Researcher: The target is the probable 3-mercaptopyruvate sulfurtransferase (tum1) of Schizosaccharomyces pombe.

Target sequence: MFSVGKKISFILPIKGVLQKLKDNAQKTVLLDATWYLPTDTKNGKKEYLESRLPGAQYFDIDEAKDHKNPLPHMLPPADEFASYVGKLGIDRNTNVIIYDRKGFFSSPRVFWTFKVFGHEHVFLFPNAFNAWKTEGLELETGEPRTPKPVVYEGAKLNKDLVASFDDIVKVIESPDAAGVHIVDARAHERFLGNVPESRPGLASGHIPTSINIPFTETTAAGITAPKPEEDLEKVFSSHGLTDKSVPIITSCGSGVTASVLFAALKECGFKDVRVYDESWSGYGKRANEDSSLLATGP

Starting minibinder: DLLEVEKYIIMAYWLFELAREYLEEGKYDRALQLVNLALKYAHRAHELSKKYGHTDLAEEAKRMIEEIEKLRQEIEDAMQS

A model of the two together, with the target as the first chain:
Amino acid sequence: MFSVGKKISFILPIKGVLQKLKDNAQKTVLLDATWYLPTDTKNGKKEYLESRLPGAQYFDIDEAKDHKNPLPHMLPPADEFASYVGKLGIDRNTNVIIYDRKGFFSSPRVFWTFKVFGHEHVFLFPNAFNAWKTEGLELETGEPRTPKPVVYEGAKLNKDLVASFDDIVKVIESPDAAGVHIVDARAHERFLGNVPESRPGLASGHIPTSINIPFTETTAAGITAPKPEEDLEKVFSSHGLTDKSVPIITSCGSGVTASVLFAALKECGFKDVRVYDESWSGYGKRANEDSSLLATGP
Amino acid sequence: DLLEVEKYIIMAYWLFELAREYLEEGKYDRALQLVNLALKYAHRAHELSKKYGHTDLAEEAKRMIEEIEKLRQEIEDAMQS
Repeated sequence: MFSVGKKISFILPIKGVLQKLKDNAQKTVLLDATWYLPTDTKNGKKEYLESRLPGAQYFDIDEAKDHKNPLPHMLPPADEFASYVGKLGIDRNTNVIIYDRKGFFSSPRVFWTFKVFGHEHVFLFPNAFNAWKTEGLELETGEPRTPKPVVYEGAKLNKDLVASFDDIVKVIESPDAAGVHIVDARAHERFLGNVPESRPGLASGHIPTSINIPFTETTAAGITAPKPEEDLEKVFSSHGLTDKSVPIITSCGSGVTASVLFAALKECGFKDVRVYDESWSGYGKRANEDSSLLATGP
Repeated sequence: DLLEVEKYIIMAYWLFELAREYLEEGKYDRALQLVNLALKYAHRAHELSKKYGHTDLAEEAKRMIEEIEKLRQEIEDAMQS
């Protein structure tokens, strides 16, 4: 087992969350990032309006997106990100603590989004509602407060955290020279190409050279929390990911579960991790039109 | 014991500040709910601090109770205007 150097943990247990709430020198905002598929009977915004961690604001990944792009959940322009989070009362110096009601599912996407735009003080709180209840703390109900808008300055896309389609093509055209692992967070049968994609016009299969680590291999108790770091390292090493300096690009259907792998890899000390934001929603269309972009099977 | 006391102090202060924000917005029912919960936690912190002999935390919790009660009165007064 490789020694992990000293790092600042961004995944907070409830004691770490309480410590951030105690800090009077720096404002803290709790974000509810709960998200469900459109076909789900549950709705994250509706659940937020019924109950939340006290003072939490809602971050809607379907609103905070590039509205000019037909692909789902694409990163917004930097100025639109700044405007969106500024309306939630978040400035550059705000501690942002992100949770979702499923536990560890959509909150990593929002965490990644903040990191992409250079927000340093961002953290994940997995299993938030169960942890809150276990400590005997009550939820807030009724109409939520309206935050006072602030100006968010200095939002700029960090290209070191985002992979483009061109980045993917460079890897598959020269896999040995690139030295990059592409990791697919989708369910195994989708990776193999054994089932059709739910979106029309998408090829069934995977990016050539990619490996499959379904994101649920990195979570505990379903999708309630990430596995402990020691167990995460075993998951990654079992898939040949042992060198923490090797660049990794995560992908999935639309960038949500790829961000779960992003957070898990960063927690294990992988130094160079990017999310392929288009994921299969964009790539799969291209692979339908160009068979050199498509692999199937193991 | 000490972490349990601190948790209630932290949450009492957090809820107190949220209640002030709701009061400023004129959302008096919400403000009242939060200030009452803050008071509940401050009393728990005070009781536990005394039980465990944490005199500095007990004094802090007592001061918090006094400030929270003042805010509750402000909210109740505003509800009647």

Modeller: All structures and binding changes here are computed from predicted interfaces, not measured.

Researcher: What does L3T/K7R do in the binder's first helix?

Modeller: It is heavily disfavored by the calculation. Threonine loses Leu3's contact with target Lys15. Arginine keeps Lys7's salt bridge to target Glu135, but gives up the hydrogen bond to that residue's backbone and the packing against target Leu137. Either mutation could be responsible.

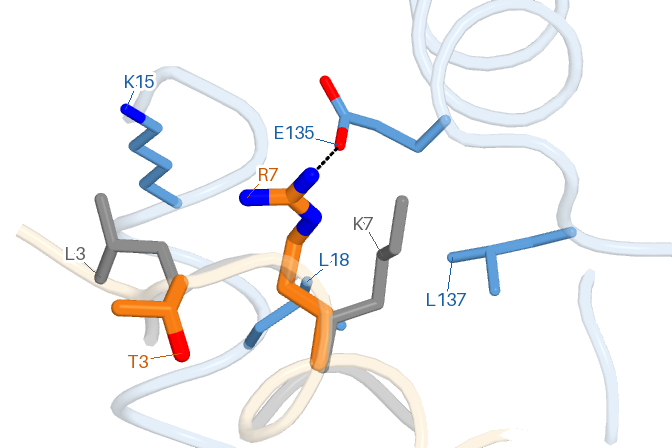
K7R and L3T, with old side chains gray, new ones orange, and target Lys15, Leu18, Glu135 and Leu137 blue. These views use one predicted model apiece and draw its polar contacts as dashes; the text follows the consensus of the predictions, so the two can differ.

Researcher: And L3T/L18F, in the same helix?

Modeller: That ties with the start in silico, so it is set aside. The contact with target Lys15 goes again, while phenylalanine keeps target Gly55 and Arg145 but loses Pro54. Unless the mutations offset each other, Thr3 is tolerable, which casts suspicion on K7R.

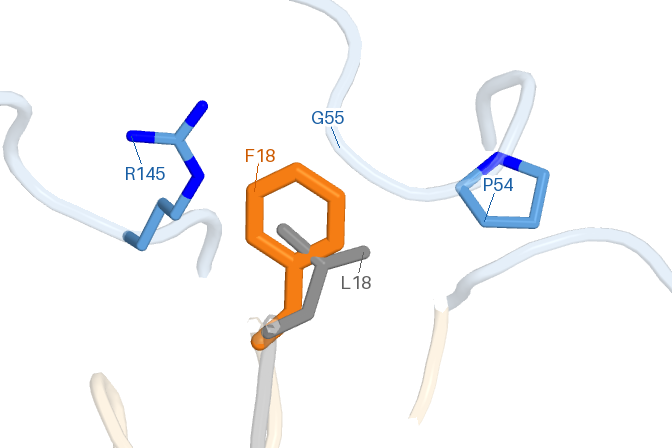
L18F with target Pro54, Gly55 and Arg145.

Researcher: How about L3T/M11L?

Modeller: This candidate underperforms badly in silico. Binder Met11 nestles against target Leu18, Trp132 and Leu137, whereas the mutant cannot be placed reliably. Branched leucine may fit that hydrophobic patch less well than flexible methionine, though M11L is not tested alone.

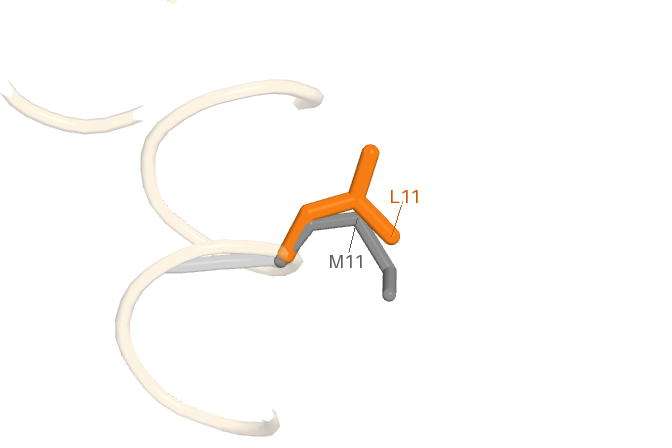
M11L, with the old binder laid onto the new pose and no target residue near enough to draw.

Researcher: What happens with L3T/I10M?

Modeller: The calculation strongly disfavors it, leaving the start as the running best. Binder Ile10 rests against Leu18, Leu21 and Lys22 on a target helix, but the mutant's position is too uncertain to assign contacts. Isoleucine's compact shape may matter, although L3T could contribute.

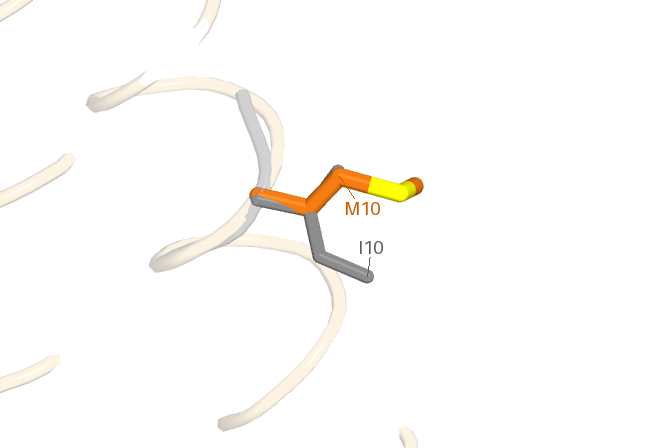
I10M, with the old binder overlaid on the new pose and no target residue within drawing range.

Researcher: What about L2P/R72L, in the first and third helices?

Modeller: It outperforms the start in silico and becomes the running best. Neither position holds a steady target contact before or after, although binder Lys27 gains a hydrogen bond to target Thr146. Proline can suit a helix's first turn, but the contacts offer no direct explanation.

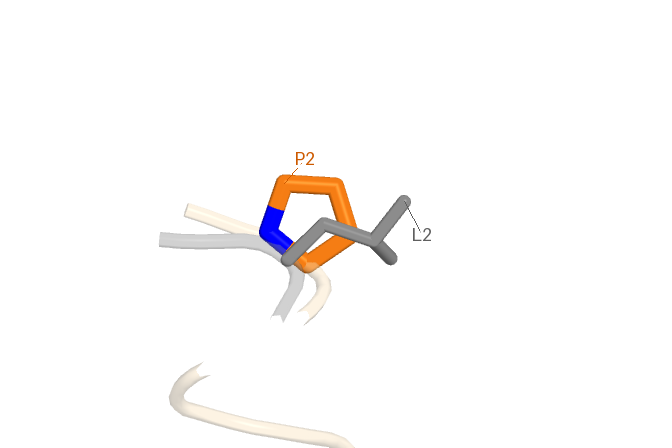
L2P, with no target residue close enough to show.

Researcher: On that background, how does L3E/E17L/M64L fare?

Modeller: The calculation shows no real preference, so the running best stays. Glu3 turns a faint contact with target Lys15 into a salt bridge. Leu17 grazes target Ala25 and Gln26, where glutamate had no lasting contact, and position 64, in the third helix, stays off the interface. Elsewhere, binder Tyr22 loses a hydrogen bond to the backbone of target Glu143, so gains and losses may cancel.

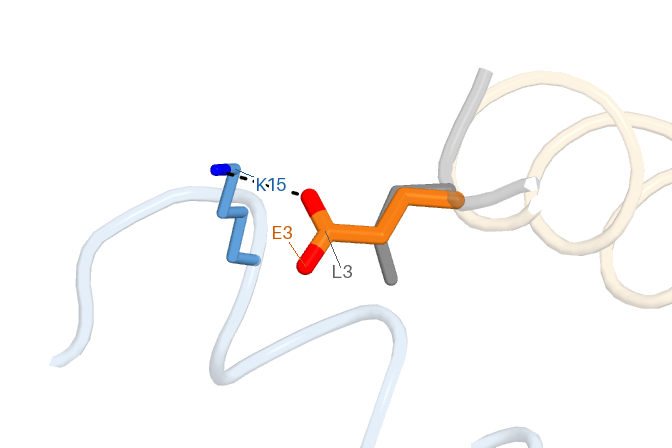
L3E beside target Lys15.

Researcher: And Y41N, in the second helix?

Modeller: It comes out about level in silico and is not kept. Tyr41 lies against target Leu137 and hydrogen-bonds to the backbone of target Glu138. Asparagine still bonds to Glu138 but loses the packing, which suggests the aromatic ring is dispensable.

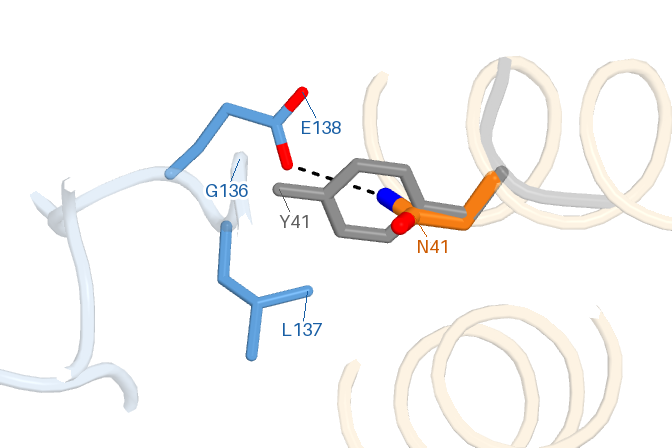
Y41N with target Gly136, Leu137 and Glu138.

Researcher: What comes of P2L/E17Y/Q33E/L34M, across the first two helices?

Modeller: The calculation neither favors nor disfavors it, and nothing carries forward. Tyr17 reaches target Gln26, Met34 sits against target Glu140 where leucine only brushed it, and position 33 still skims target Thr141. Binder Ile10 loses target Leu21, perhaps offsetting the added packing.

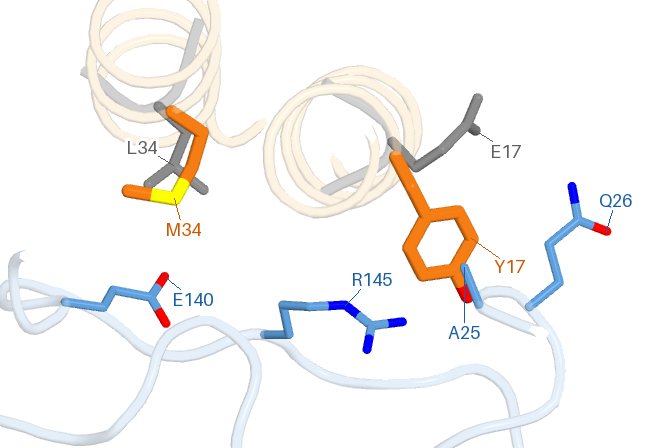
E17Y and L34M with target Ala25, Gln26, Glu140 and Arg145.

Researcher: And the combination P2L/E17L/L34M/M64L?

Modeller: This one is favored by the calculation and becomes the running best, with leucine restored at position 2. Met34 again meets target Glu140, plausibly through its longer reach, while positions 2, 17 and 64 make no steady target contact. Each mutation has also appeared in a neutral candidate, so none earns the credit alone.

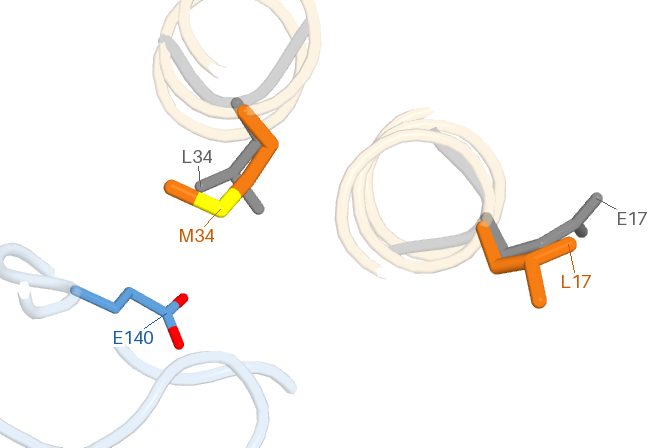
L34M and E17L with target Glu140.

Researcher: What does Q33E do by itself?

Modeller: It makes little difference in silico, so Gln33 stays. Either side chain only skims target Thr141, probably too lightly for the added charge to count.

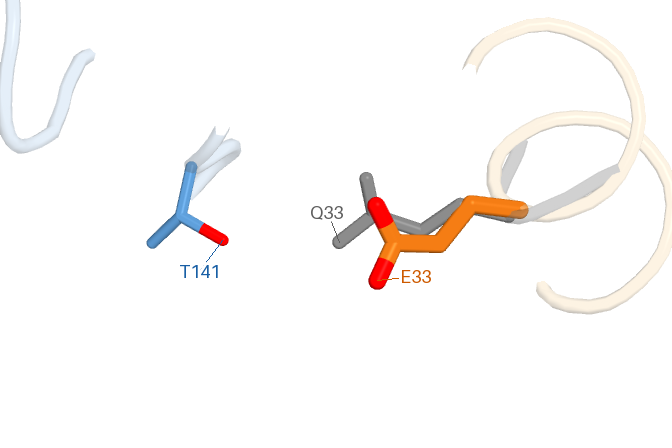
Q33E near target Thr141.

Researcher: And R20E/Q33E?

Modeller: The calculation rates it about even with the running best, which stands. Position 20, in the first helix, has no steady target partner with either charge, and Glu33 drifts from target Thr141. Both positions look peripheral.

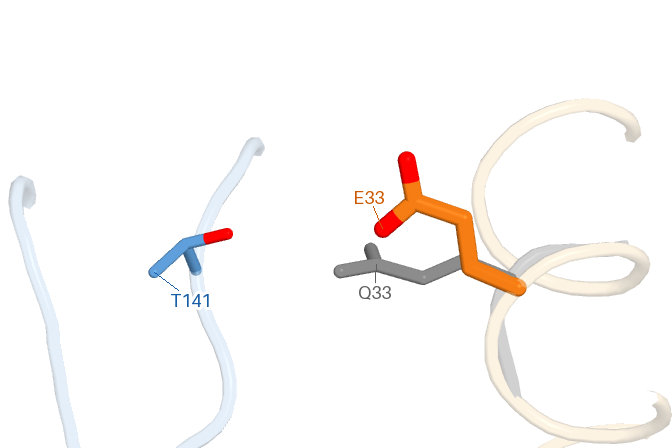
Q33E shown with target Thr141.

Researcher: How about D1S/L2P/L3E, at the binder's amino terminus?

Modeller: It is neutral in silico and is not adopted. The first two positions stay clear of the target, while Glu3 swaps leucine's packing against target Lys15 for a salt bridge. Once more, that charge pair brings no evident advantage, perhaps because water competes for it.

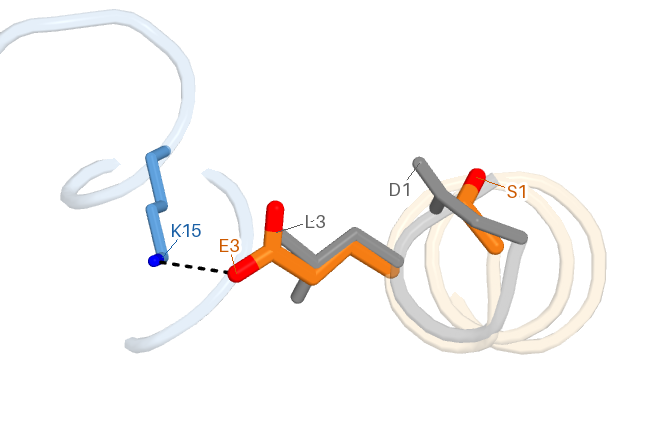
L3E and D1S with target Lys15.

Researcher: What about L15M/E21W/M34E, in the first two helices?

Modeller: It slightly outperforms the running best in silico and replaces it. Met15 keeps leucine's contact with target Pro54. Trp21 trades a salt bridge with target Arg145 for packing against that arginine and target Gln26, both plausible partners for a broad ring. Binder Trp14 and Leu17 also gain packing. However, Glu34 puts a negative charge near target Glu140, and binder Glu24 loses its salt bridge to target Lys148. The small gain may reflect these opposing effects, with no single mutation isolated.

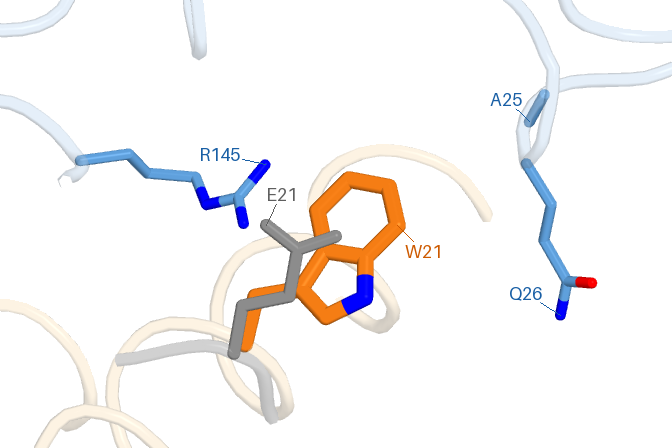
E21W with target Ala25, Gln26 and Arg145.

Researcher: And E25L, toward the end of the first helix?

Modeller: That is sharply disfavored by the calculation and is dropped. Glu25 lies against target Arg145 and Thr146, forming a salt bridge to the former and a hydrogen bond to the latter's backbone. Leucine's side chain can make neither bond and only brushes target Thr146 and Lys148. Binder Trp21 gains contacts along that loop while Trp14 and Leu17 lose some of theirs, so the rearranged packing apparently cannot replace the polar anchor.

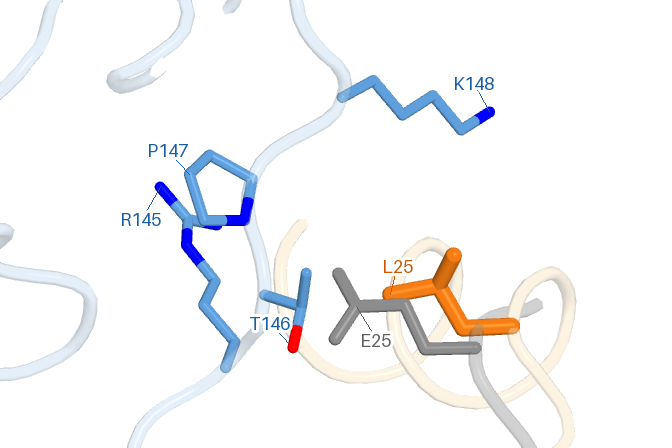
E25L with target Arg145, Thr146, Pro147 and Lys148.

Researcher: Which design is best overall?

Modeller: The one carrying L15M/E17L/E21W/L34E/M64L/R72L relative to the start. It far outperforms the start in silico, and its interface is predicted with confidence.

Final sequence: DLLEVEKYIIMAYWMFLLARWYLEEGKYDRALQEVNLALKYAHRAHELSKKYGHTDLAEEAKRLIEEIEKLLQEIEDAMQS

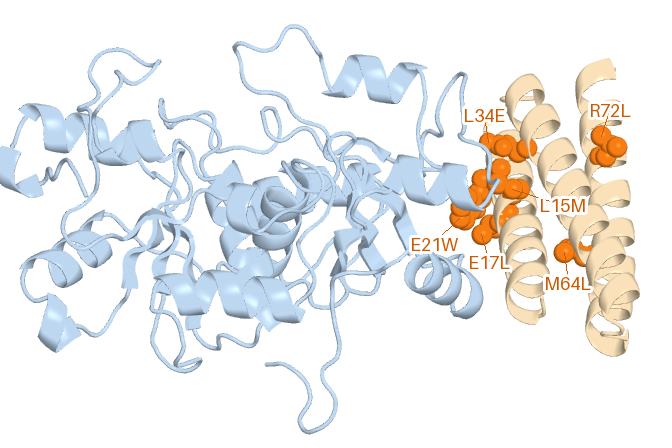
The whole final complex, with the target pale blue, the binder pale orange, and side chains that differ from the start as orange spheres.

Researcher: What does this target want from a binder?

Modeller: The predictions favor a closely fitted hydrophobic face on the first helix. Binder Ile10, Met11 and Trp14 cover target Leu18, Leu21, Trp132 and Leu137, with binder Lys7 alongside bonding to target Glu135. Nonpolar side chains at binder positions 15, 17, 18 and 21 extend that face over target Ala25, Gln26, Pro54 and Gly55.

Along the target stretch from Glu138 to Thr146, they favor polar partners. The best evidence is for binder Glu25, facing target Arg145. Binder Tyr22, Lys27, Arg30 and Lys40 add modelled hydrogen bonds or salt bridges, though no candidate tests them. Binder positions 20, 33 and 41 look tolerant.

Avoid trading Glu25 for a hydrophobic residue, and be wary of even conservative mutations at binder positions 7, 10 and 11, each strongly disfavored when paired with L3T. An extra contact at the rim does not by itself promise better predicted binding.